Side-chain replacements in a minibinder against a Capnocytophaga PepSY-like protein

The target was a PepSY-like domain-containing protein from Capnocytophaga, possibly a single domain of it.

Target sequence: AAMAQDDVQITFDKLPAKDEGIVKAYSPKDDVQITFDELPAKAQSFVKTHFPKEEVASVWKDTEMLRVEDYTVALSNGTKVEFLPNGEWKEIKKSRGSEIPAKIIPNGIAQYVSQNYSGHPIKKISKERNGYEVELIGGTYLEFSRNGKFLRIGD

Starting binder, 65 residues: MITLILTDEEAIRFYRRIFKRLVRRARREGKSRRAARREAFRIMSRIRPNGTREAIRAMRRAAAQ

Co-folded model of the target and the binder:
Amino acid sequence: AAMAQDDVQITFDKLPAKDEGIVKAYSPKDDVQITFDELPAKAQSFVKTHFPKEEVASVWKDTEMLRVEDYTVALSNGTKVEFLPNGEWKEIKKSRGSEIPAKIIPNGIAQYVSQNYSGHPIKKISKERNGYEVELIGGTYLEFSRNGKFLRIGD
Amino acid sequence: MITLILTDEEAIRFYRRIFKRLVRRARREGKSRRAARREAFRIMSRIRPNGTREAIRAMRRAAAQ
């Protein structure tokens, strides 16, 4: 937009090879805005099913090493939904004033939070290989098994 | 010293995506969420932007998310 047309010069000191490789491999074409219709069909259906009244503000595709790593849908209410390349949801982060639809949250997680953290709604839920990671309003971070059973308070 | 020349918008996306990639890598190595973010932030602190004040603030906010 109207921000200065001046380029931003980004410099960095010598980094370990593995860190330098990630930085040097980045291209502006790796992180591109796409249309909703370009999402995997599964991701499109998920958004329509769970956020039927929300307008889609933007959709982003993240590519690394010529492979799609994720898609991110930003809704007009500030909610962000991240999807795996196959269209499965991976992470949902709400904004102030919105809620994560209850049907998305495994029952065991919802029960644990309501019983032990009353008044602290789920701000973010992430689906990981070994279970779920949940961040609450207030900053508490919780970890759950794949079956939705509480494992530990996270760091 | 390595130098990249990006527009303001490209620089903001650069910082956001590099931070996310560093966190993703550390998580795949088995680090906790906090440890992964701490490592990513430490690495990002060695990548210095030289641009407008507003762009720098936006980059830092994006990296912190």

The site comprised the target's V8–F12 strand, a neighbouring surface bearing I22, V23 and Y26, and an acidic patch including D30, D62, E64 and D70. The binder paired with the strand through its backbone and laid its arginine-rich first helix across the rest.

All structures and outcomes were computed, not measured. Each variant was built on and compared with the reference, the best design so far. Residues belong to the binder unless assigned to the target.

The first variant was R46Y+N50D. R46 had touched target L15 and hydrogen-bonded to the K14 backbone, while N50 paired with target Q9. The variant showed essentially unchanged predicted binding. Y46 lay along target D13–P16, and D50 kept the backbone pairing but lost the packing on Q9. Two negligible effects could not be distinguished from opposing ones.

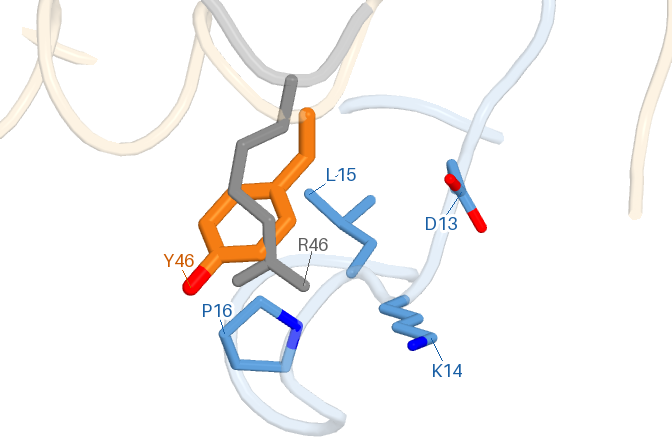
R46Y beside target D13, K14, L15 and P16, with the old side chain gray, the new one orange and target residues blue. Dashes in these pictures mark polar contacts in a single prediction; the discussion ignores those that don't recur across predictions.

D8P+R48T changed D8, which grazed target D6 and V8, and R48, which formed a salt bridge with target D13. The pair rendered the binder neither more nor less potent in the prediction. P8 rested on target D6, and T48 kept the backbone hydrogen bond to target T11, suggesting that the lost salt bridge was dispensable.

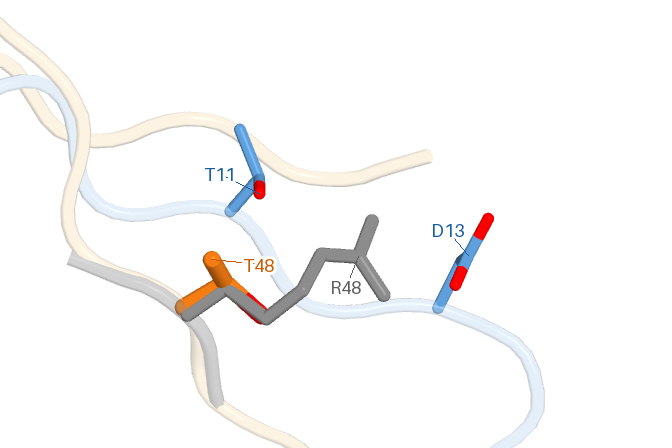
R48T with target T11 and D13.

In L4F+F14M, L4 had offered only a backbone hydrogen bond to target I10, whereas F14 had packed against target I10, V23 and Y26. Given these replacements, the variant was expected to surpass the starting design, and it became the reference. F4 kept the bond and reached target F12, V23 and Y26, while M14 still touched I10 and Y26. A ring at position 4 probably filled this hydrophobic surface better, although the two replacements were not separated.

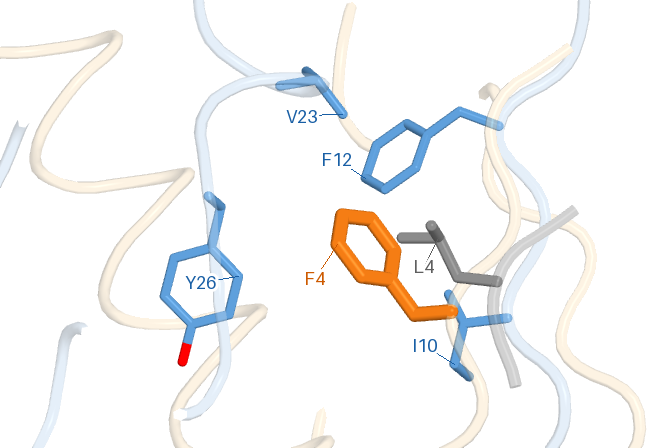
L4F with target I10, F12, V23 and Y26.

F4E replaced that ring, which lay against target F12, V23 and Y26, with a carboxylate. The variant showed poorer predicted binding. E4 retained only the backbone bond to target I10. Strand pairing alone apparently could not compensate for lost packing and a charge placed beside nonpolar residues.

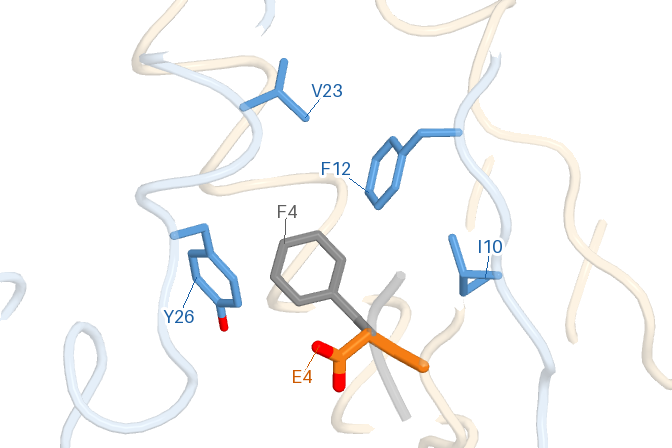
F4E with target I10, F12, V23 and Y26.

F4H+R21M+E29Q altered the same ring and two salt-bridging residues, R21 (to target D30, D62 and E64) and E29 (to target K18). The combination rendered the binder far less potent in the prediction. The smaller, more polar H4 lost the hydrophobic packing, M21 kept only packing on target I22 and E64, and Q29 made no lasting contact. Nonpolar and charged contacts disappeared together, so their shares of the decline were unknown.

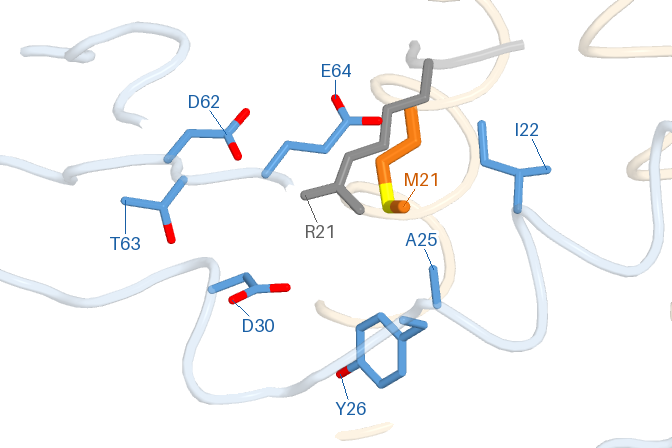
R21M with target I22, Y26, D30, D62, T63 and E64.

F4L+D8E+M14L changed F4 in its hydrophobic cluster, the peripheral D8, and M14, which touched target I10 and Y26. The variant was expected to fall short of the reference. L4 reached only target F12, L14 reached only Y26, and E8 remained marginal. The aliphatic pair probably covered the surface less completely.

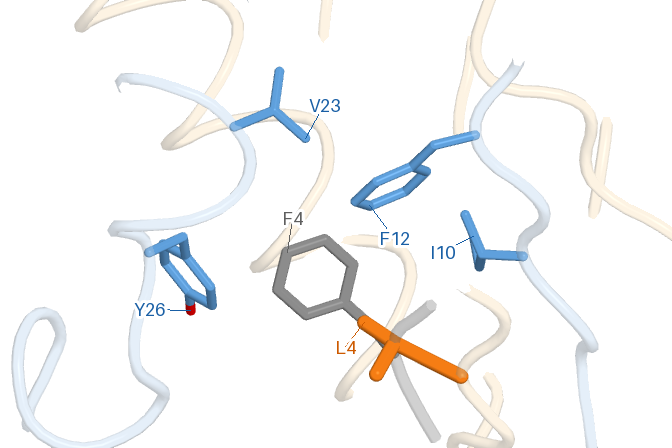
F4L with target I10, F12, V23 and Y26.

M14A shortened the methionine lying against target I10 and Y26. The variant showed about the same predicted binding. A14 still touched Y26 but no longer I10, implying that a long side chain here added little while F4 was present.

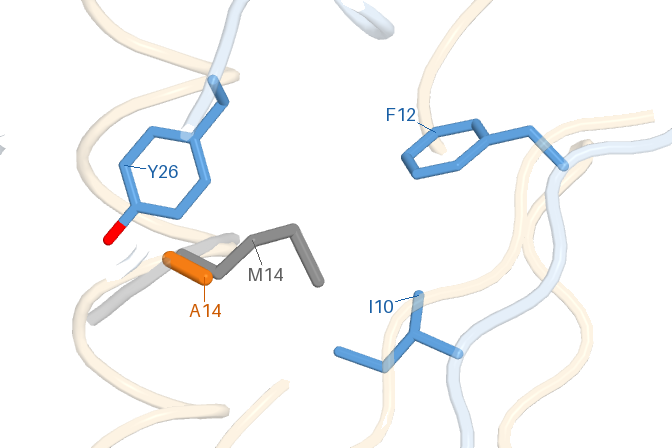
M14A with target I10, F12 and Y26.

F4M+I47M+N50P replaced the F4 ring, I47 on target I10 and F12, and N50, whose backbone paired with target Q9. These changes rendered the binder less potent in the prediction. Both methionines packed only on target F12, and P50, lacking a backbone NH, lost the pairing. Thinner packing, a shortened strand contact or both could have been responsible.

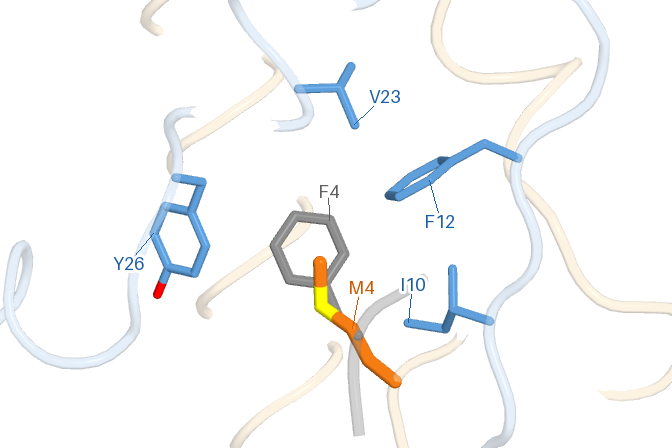
F4M with target I10, F12, V23 and Y26.

The next variant was I2A+R21Y+R34Q. I2 had paired with target F12 and packed on E20, V23 and K24, R21 had engaged the acidic patch, and R34 had contacted target D155. The variant was expected to fall far short of the reference. A2 touched only target V23, Y21 only E64, and Q34 lay against Y141 and D155. Both removals of R21 had thus accompanied large declines, suggesting that its charge suited the patch, though neither isolated it.

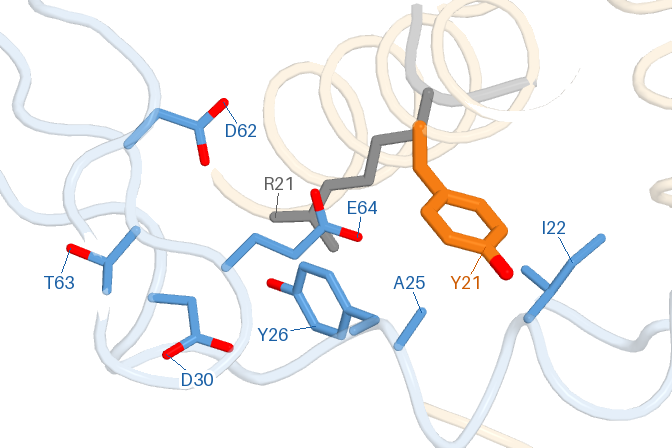
R21Y with target I22, Y26, D30, D62, T63 and E64.

M14L+P49I changed M14, on target I10 and Y26, and P49, which only brushed target Q9 and I10. The variant showed essentially unchanged predicted binding. L14 packed on target F12 and Y26, and I49 stayed at the margin. This tolerance of L14 pointed to F4L as the likelier cause of the decline in F4L+D8E+M14L.

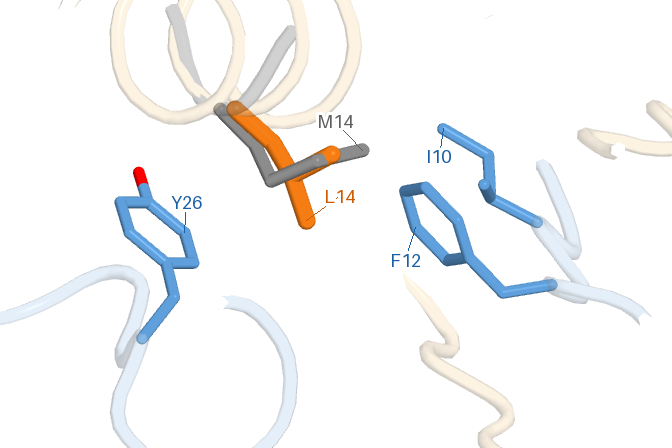
M14L with target I10, F12 and Y26.

In L6A+R25Q+I47F, L6 had paired with target V8, R25 had bonded to target D19 and the K18 backbone, and I47 had touched target I10 and F12. The replacements rendered the binder less potent in the prediction. A6 kept the pairing and F47 met the same partners, but Q25 retained only packing on target I22. The lost polar contacts or the added bulk at position 47 may have been responsible.

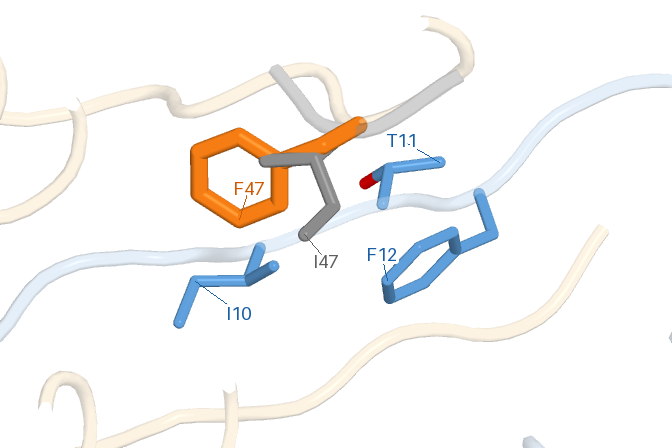
I47F with target I10, T11 and F12.

I47W alone enlarged the side chain resting on target I10 and F12. The variant was expected to bind less well than the reference. W47 touched only F12, and contacts shifted elsewhere, including loss of the salt bridge from R21 to target E64. The indole was probably too large to sit well beside the paired strands.

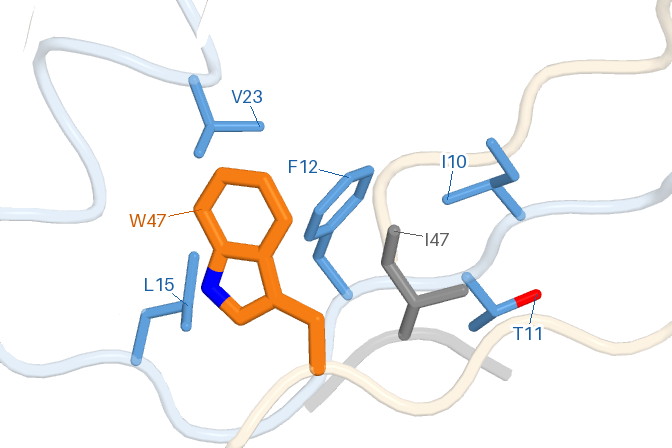
I47W with target I10, T11, F12, L15 and V23.

T3F+L6E+I47M altered T3, which touched target Q9 and hydrogen-bonded to T11, along with L6, paired with target V8, and I47, on target I10 and F12. The variant showed poorer predicted binding. M47 kept its partners, but F3 took up the backbone bond to target I10 and packed on F12 and V23, while E6 and I2 lost their pairing. The binder strand appeared to have slipped out of register.

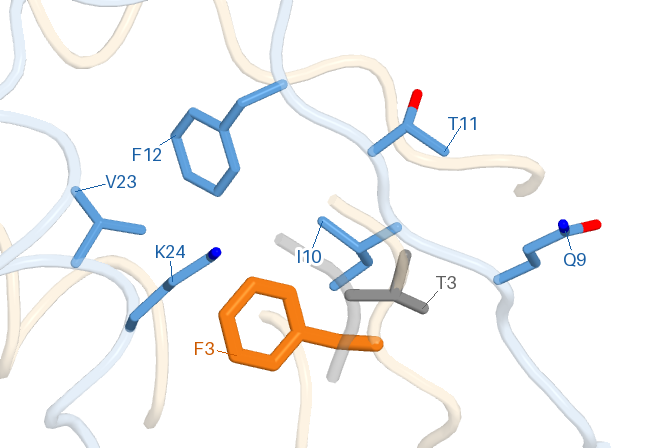
T3F with target Q9, I10, T11, F12, V23 and K24.

T7L+M14Y+N50L changed T7, barely in contact with target D7 and V8, M14 on target I10 and Y26, and N50 opposite target Q9. The set rendered the binder far less potent in the prediction. L7 had no stable partner, L50 stayed paired with Q9, and Y14 touched only target Y26. Both I2 and F4 lost target V23, so the tyrosine may have crowded the cluster, although its effect was not isolated.

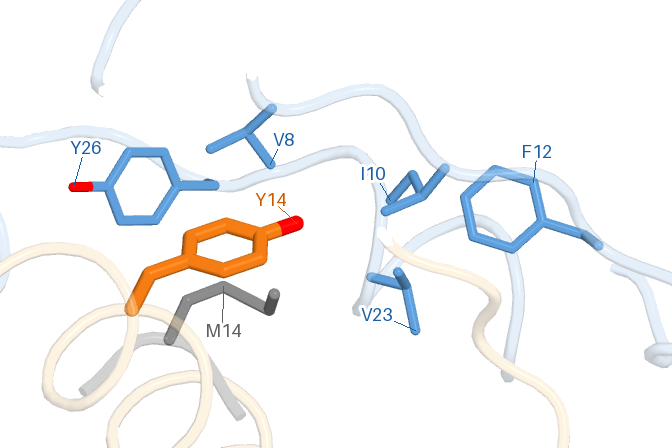
M14Y with target V8, I10, F12, V23 and Y26.

R46Y was then made alone, replacing an arginine that contacted target D13, K14 and L15. The variant was expected to surpass the reference, and was carried forward. Y46 kept the backbone bond to target D13 and packed on K14, L15 and P16, a loop that plausibly suited a flat ring. The earlier neutral result may have reflected the accompanying N50D or the absence of L4F+F14M.

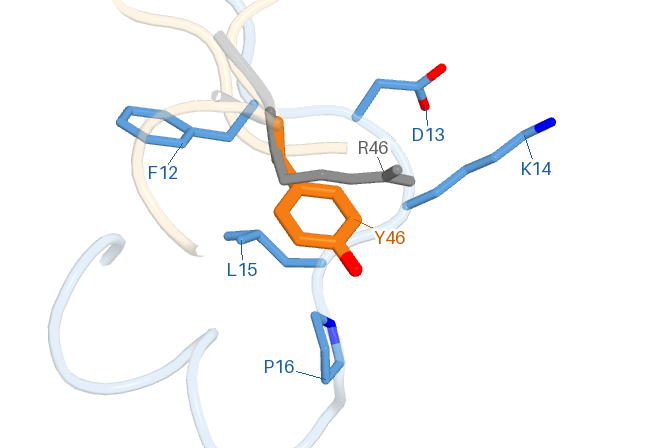
R46Y with target F12, D13, K14, L15 and P16.

D8P+S45G+I47A changed D8, which grazed target V8, S45, which had no lasting target contact, and I47, on target I10 and F12. The variant showed better predicted binding and became the reference. P8 remained peripheral, G45 made no contact, and A47 touched only F12. Elsewhere, Y15 gained target I10 and N50 recovered a pairing with target Q9 that had lapsed with R46Y. A smaller residue 47 may have let the strands settle, but the contacts did not single out a cause.

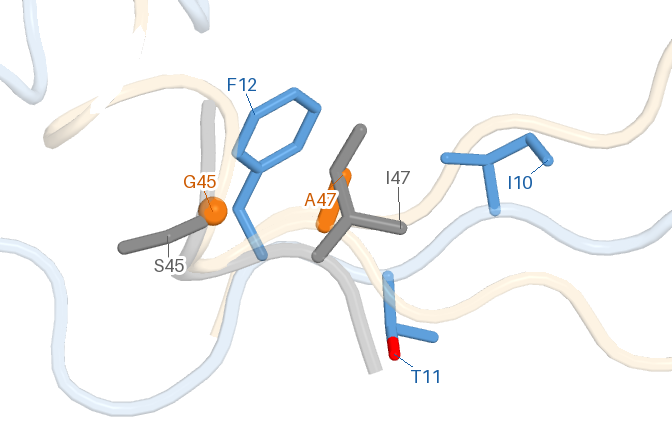
I47A and S45G with target I10, T11 and F12.

This last variant was the best overall, carrying L4F+D8P+F14M+S45G+R46Y+I47A. Its interface was modelled with confidence, and its predicted binding was far better than that of the starting design.

Final binder: MITFILTPEEAIRMYRRIFKRLVRRARREGKSRRAARREAFRIMGYARPNGTREAIRAMRRAAAQ

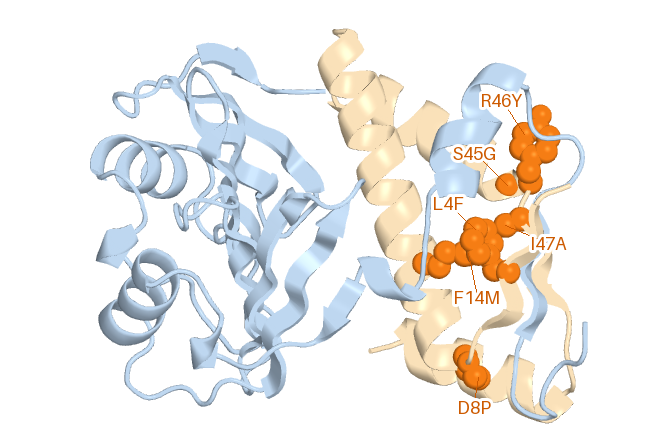
The final complex, with the target pale blue, the binder pale orange and side chains differing from the start as orange spheres.

Overall, the predictions favored a binder that paired in register with the target's V8–F12 strand through positions 2, 4, 6, 48 and 50. Phenylalanine was the preferred residue at position 4, covering target F12, V23 and Y26, and tyrosine at 46 suited the target's K14–P16 loop. Position 14 accepted methionine, leucine or alanine, and the best design had alanine at 47. Arginines at 17, 21, 24 and 25 matched the target's acidic residues, though support for R21 and R25 came only from combined replacements, and the others were never varied. The clearest things to avoid were glutamate at 4 and tryptophan at 47. Less directly, the predictions disfavored other substitutes for F4, tyrosine at 14, loss of the charge at 21, and changes that disrupted the strand pairing.